# Mutating a minibinder against a marmot urinary protein

The starting design is a 74-residue minibinder that lays its third strand alongside a strand of its target, major urinary protein 20-like from the Alpine marmot (Marmota marmota marmota).

Target sequence: MKLLLLSLGLTLIWAHTEGTHDAVTSDFDPSKYSGEWYSILLASDQKEKIEENGSMRVFVEYIHALNKSSLGFKFHIIINGVCAEIAFVCDKTEEDGVYSVEYDGHNTFKVLETDYDDYIIFHLINKNNGNTFQLMELYGRAPDVSSELKQKFVNVSEKYGIVKENILDLTTVDRCIQARGG

Starting design: DDDGRRRKRFPLDDNERREAEKYIRLLFDNLDDGWRLVDEYSYIDDNGRRRYTYIWRNKRGKEVTITLIPPPPR

Binder T65, T67 and I69 pair with target A87, E85 and C83 through backbone hydrogen bonds. The binder's first helix covers a largely hydrophobic patch including target I79, I86 and Y103, while its second strand reaches the target's C-terminal end.

All structures and changes in binding described here are computational predictions, unconfirmed by experiment. Each round mutates the running best, which is replaced only when the prediction improves.

## Round 1: D to A at position 45

Binder D45, in the first strand, rests against target G182. With alanine, predicted binding is improved, and the mutation is kept. A45 only grazes that glycine; binder R60 gains a salt bridge to target E102, and binder R49 loses a hydrogen bond. Removing negative charge near the target's C-terminus may help.

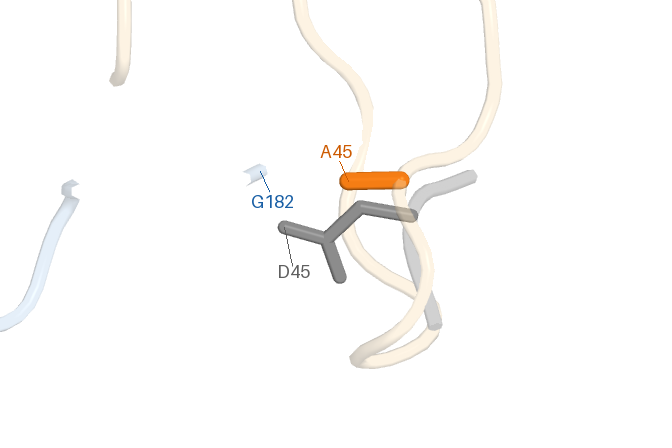
D to A at position 45 beside target G182, with the old side chain gray, the new one orange and target residues blue. Dashes in these pictures mark polar contacts in a single prediction; the discussion ignores those that don't recur across predictions.

## Round 2: L to I at position 26

Binder L26, in the first helix, contacts target I79. Isoleucine leaves predicted binding essentially unchanged and is not adopted. It touches the same partner, as might be expected of a similar hydrophobic residue.

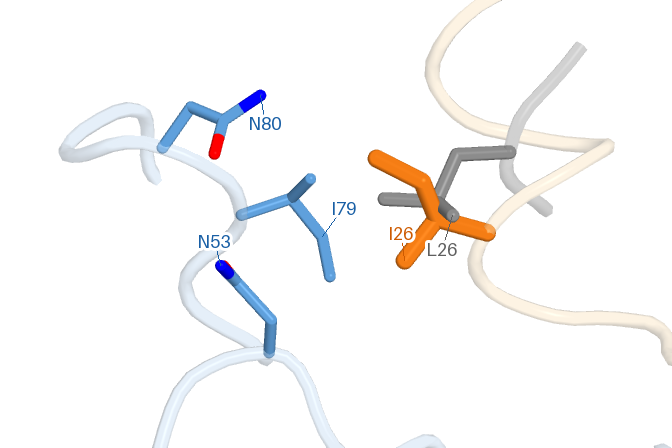
L to I at position 26, with target N53, I79 and N80.

## Round 3: L to V at position 26

The same leucine against target I79 is shortened to valine. Predicted affinity holds about level, so leucine stays. Valine has no lasting target contact, suggesting that this packing contributes little.

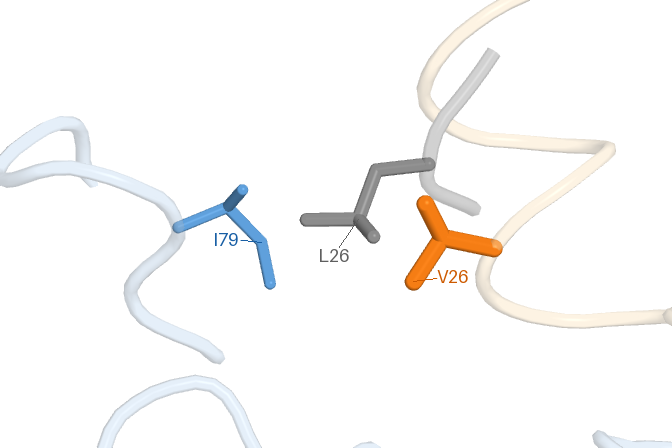
L to V at position 26, with target I79.

## Round 4: N to K at position 30

Binder N30 sits in a loop without a regular target partner. Predicted affinity falls with lysine. K30 meets target S55 and forms a backbone hydrogen bond with target D104, but the binder's R60 salt bridge and I66 packing disappear. These losses may outweigh the gains.

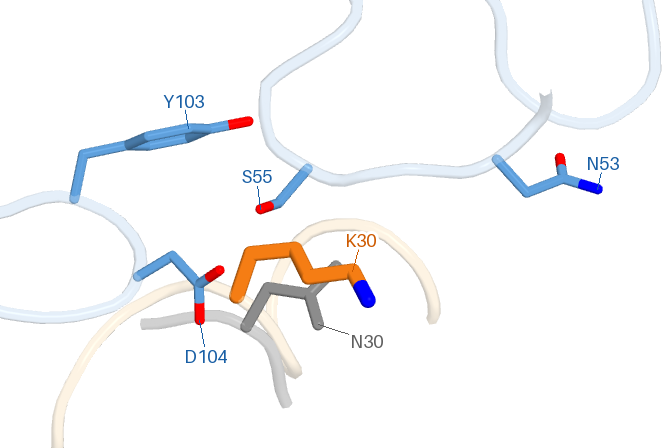
N to K at position 30, with target N53, S55, Y103 and D104.

## Round 5: E to L at position 19, R to E at 51, K to L at 62

Binder E19 has no stable target contact. Binder R51 hydrogen-bonds to the backbone of target A179 and touches G182, while binder K62 forms a salt bridge with target D91. The modelled interface deteriorates sharply. None of the replacements engages the target; losing two polar links is the likely cause, though their shares cannot be separated.

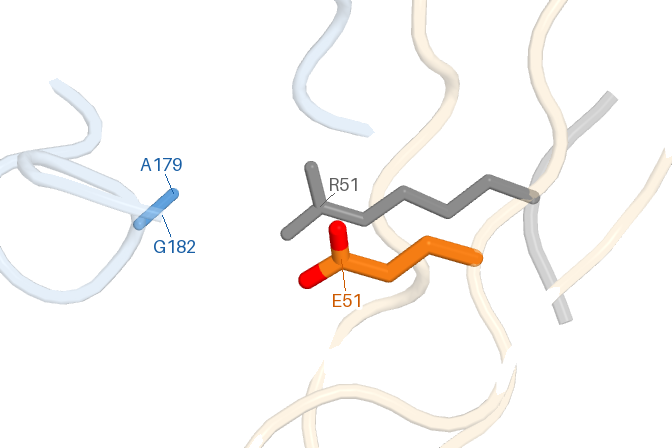
R to E at position 51, with target A179 and G182.

## Round 6: I to W at position 69

Binder I69, just beyond the third strand, nestles against target C83 and A179. With tryptophan, predicted binding is greatly reduced. W69 still touches target A179 but loses both the packing and the backbone hydrogen bond with C83. The large ring probably pries open the end of the strand pairing.

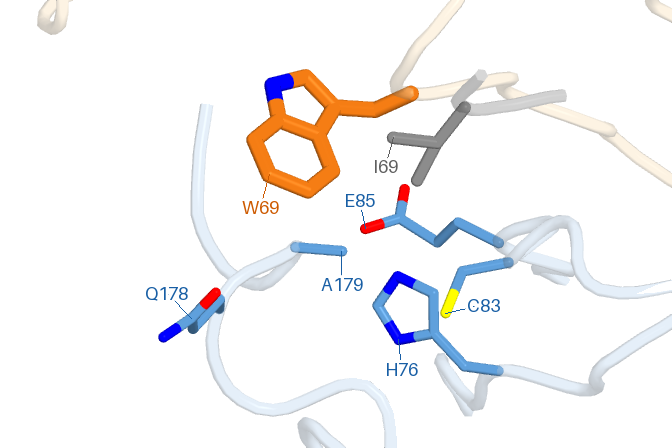
I to W at position 69, with target C83, E85 and A179.

## Round 7: L to K at position 31, I to Y at 66, I to M at 69

Binder L31 lacks a consistent partner, binder I66 touches target I86, and binder I69 meets target C83 and A179. Predicted affinity decreases steeply. Y66 adds contact with target A84, while M69 keeps the backbone bond to target C83 but stops packing against it. K31 remains unengaged. The lost packing may matter, but no mutation is isolated.

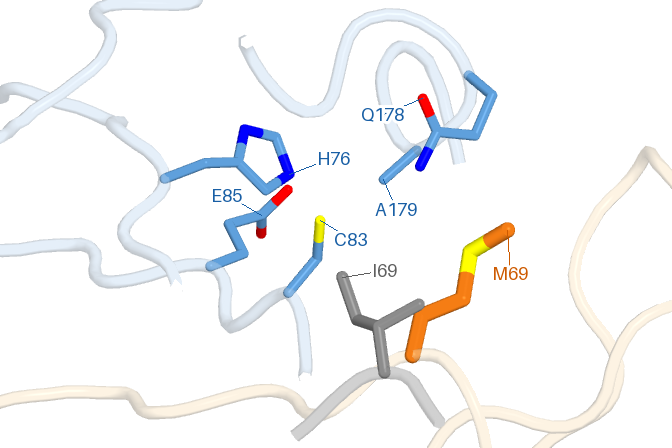
I to M at position 69, with target C83, E85 and A179.

## Round 8: D to F at position 46

Binder D46, in a loop, only brushes target G182. Predicted binding is about unchanged with phenylalanine, and the running best stands. The ring finds no lasting partner, so it probably has little to offer here.

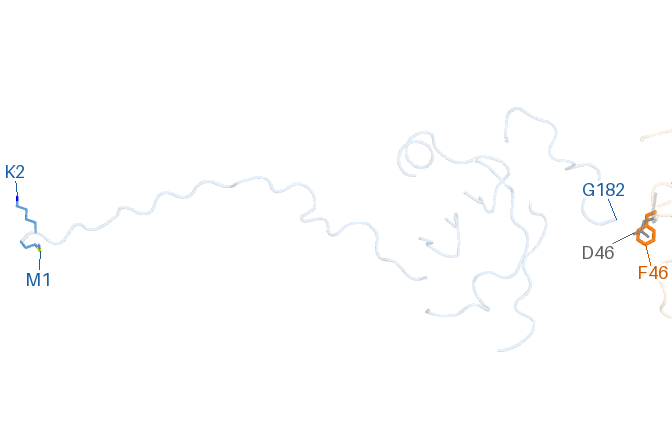
D to F at position 46, with target M1, K2 and G182.

## Round 9: R to L at position 51

From the second strand, binder R51 reaches target G182 and the backbone of A179. The leucine variant is much less likely to bind, by the model. L51 merely skims target G182. Its side chain cannot donate a hydrogen bond, which plausibly explains the loss.

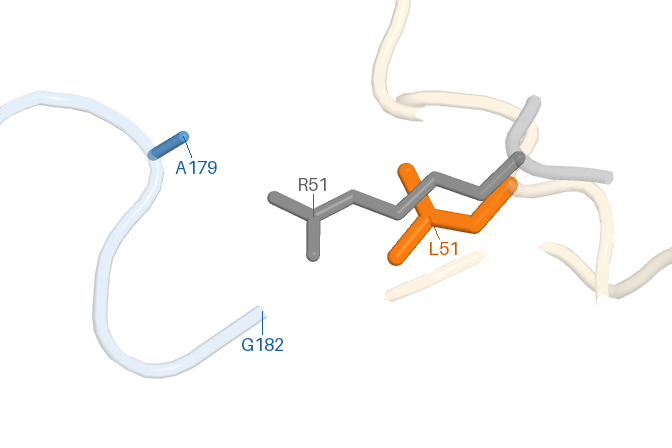
R to L at position 51, with target A179 and G182.

## Round 10: D to S at position 32

Binder D32 is a loop residue with no persistent target contact. Predicted affinity decreases with serine, which also makes none. The binder's helix gains some packing, while its I66 leaves target I86. The contacts offer no clear explanation.

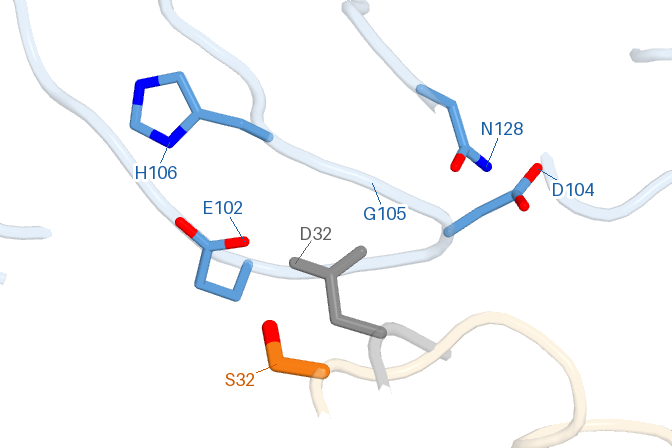
D to S at position 32, with target E102, D104 and G105.

## Round 11: D to S at position 3, R to N at 6, R to Y at 49

In the running best, the binder's loop residues D3 and N6's precursor R6, like its strand residue R49, have no stable target partners. Predicted affinity rises, and all three mutations are carried forward. The new residues also lack steady partners, and the binder's R60 salt bridge and I66 packing are lost, so the contacts leave this joint gain unexplained.

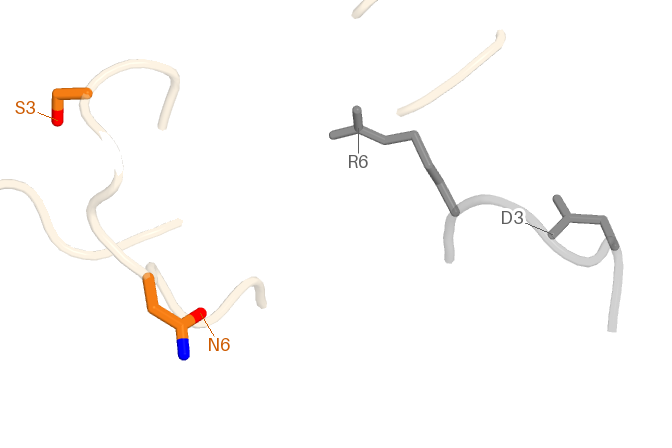
D to S at position 3 and R to N at position 6, with the old binder overlaid on the new pose and no target residue near enough to draw.

## Round 12: R to E at position 51

Binder R51 still bonds to target A179 and touches G182. With this charge reversal alone, predicted binding is reduced. E51 loses both contacts, and binder R7 loses a hydrogen bond to target G182. Like leucine, glutamate offers no side-chain donor for a backbone carbonyl, probably their shared weakness.

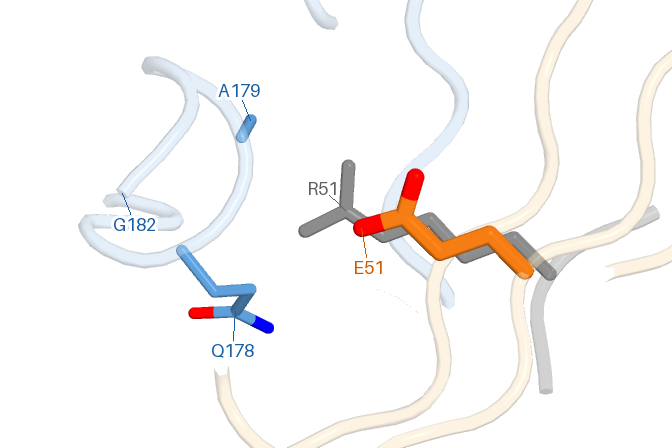
R to E at position 51, with target Q178, A179 and G182.

## Round 13: F to L at position 28

Binder F28, in the first helix, lies against target E102 and Y103. The modelled interface deteriorates with leucine. L28 holds neither partner, and neighbouring helix contacts rearrange. The aromatic ring's reach and broad face appear to matter here.

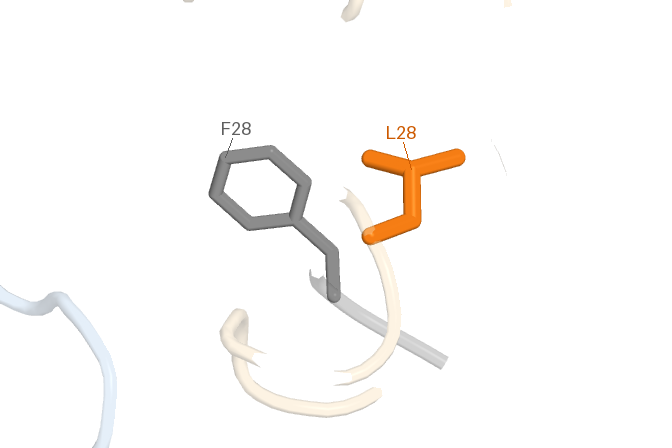
F to L at position 28, with the old binder overlaid on the new pose and no target residue near enough to draw.

## Round 14: Y to F at position 23, E to A at 63, I to S at 69

Binder Y23 contacts target I79 and A84, binder E63 brushes target A87 and F88, and binder I69 meets target C83 and A179. Predicted affinity falls. F23 adds target I77, and A63 remains marginal. S69 keeps its backbone bond but loses both packing contacts, making the small polar serine a plausible, unproven cause.

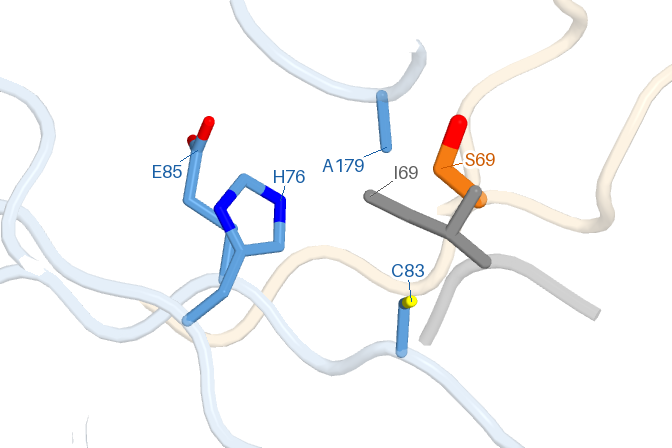
I to S at position 69, with target H76, C83, E85 and A179.

## Round 15: Y to L at position 23

Binder Y23 projects from the helix onto target I79 and A84. With leucine, predicted affinity increases, giving a new running best. L23 retains only target I79. Elsewhere, binder N47 gains hydrogen bonds to the backbone of target Q178 and R180, and binder Y49 settles against target Q178. The smaller side chain may let the binder sit better against the target's C-terminal end.

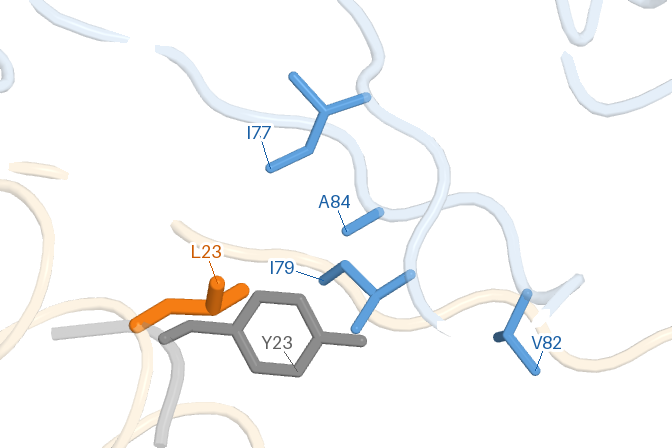
Y to L at position 23, with target I77, I79, V82 and A84.

## Round 16: Y to L at position 49, R to I at 51, I to L at 69

Binder Y49 touches target Q178 and A179, and binder I69 meets target C83 and A179. Binder R51 now forms a salt bridge with target E85 besides its hydrogen bond. Predicted binding is sharply reduced. L69 preserves its contacts, but L49 and I51 disengage, and binder N47 loses both hydrogen bonds. The damage probably centres on the second strand, consistent with round 9.

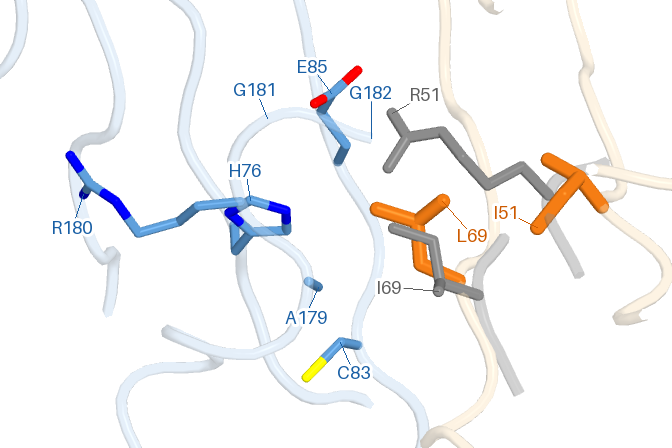
I to L at position 69 and R to I at position 51, with target C83, E85, A179 and G182.

## Round 17: E to Y at position 63

Binder E63, in the third strand, lightly touches target A87 and F88. The tyrosine variant is less likely to bind, by the model. Y63 only grazes target F88, and the binder shifts, losing hydrogen bonds to target D104 and Q178 while gaining one to G182. Accommodating the ring may unsettle the wider interface.

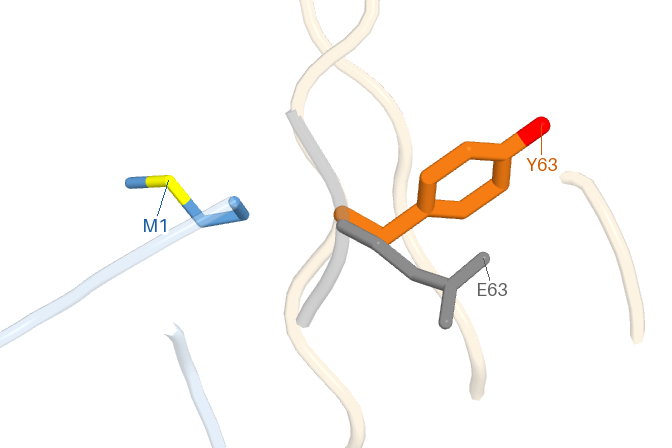
E to Y at position 63, with target M1.

## What the predictions favor

The overall best design comes from round 15, with predicted binding greatly improved over the start. It carries D to S at position 3, R to N at 6, Y to L at 23, D to A at 45 and R to Y at 49.

Final design: DDSGRNRKRFPLDDNERREAEKLIRLLFDNLDDGWRLVDEYSYIADNGYRRYTYIWRNKRGKEVTITLIPPPPR

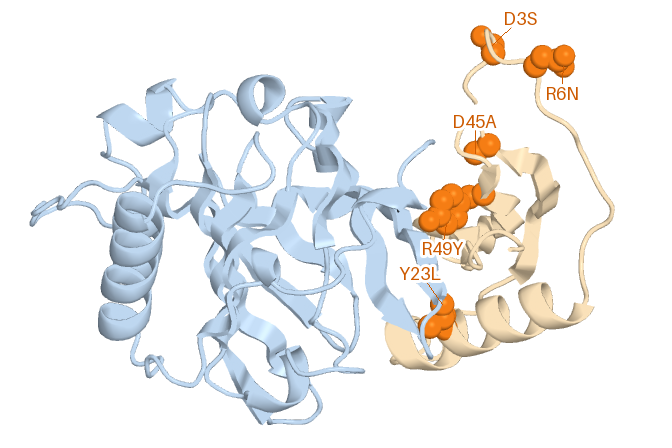
The final complex, with the target pale blue, the binder pale orange and side chains that differ from the start as orange spheres.

The predictions favor a binder whose positions 65, 67 and 69 pair with the backbone of target A87, E85 and C83. Binder position 69 suits a medium, branched hydrophobic residue such as isoleucine. Arginine is preferred at binder position 51, where it reaches target A179 and E85. Binder N47 and Y49 add contacts nearby, and binder K62 pairs with target D91, although none of these three is tested alone.

On the binder's helix, the model prefers phenylalanine to leucine at 28 and leucine to tyrosine at 23, with L27 against target Y103. Binder position 26 tolerates leucine, isoleucine or valine, and position 45 does better with alanine than aspartate.

The predictions argue against replacing binder R51, and against tryptophan at 69, tyrosine at 63, lysine at 30 or serine at 32.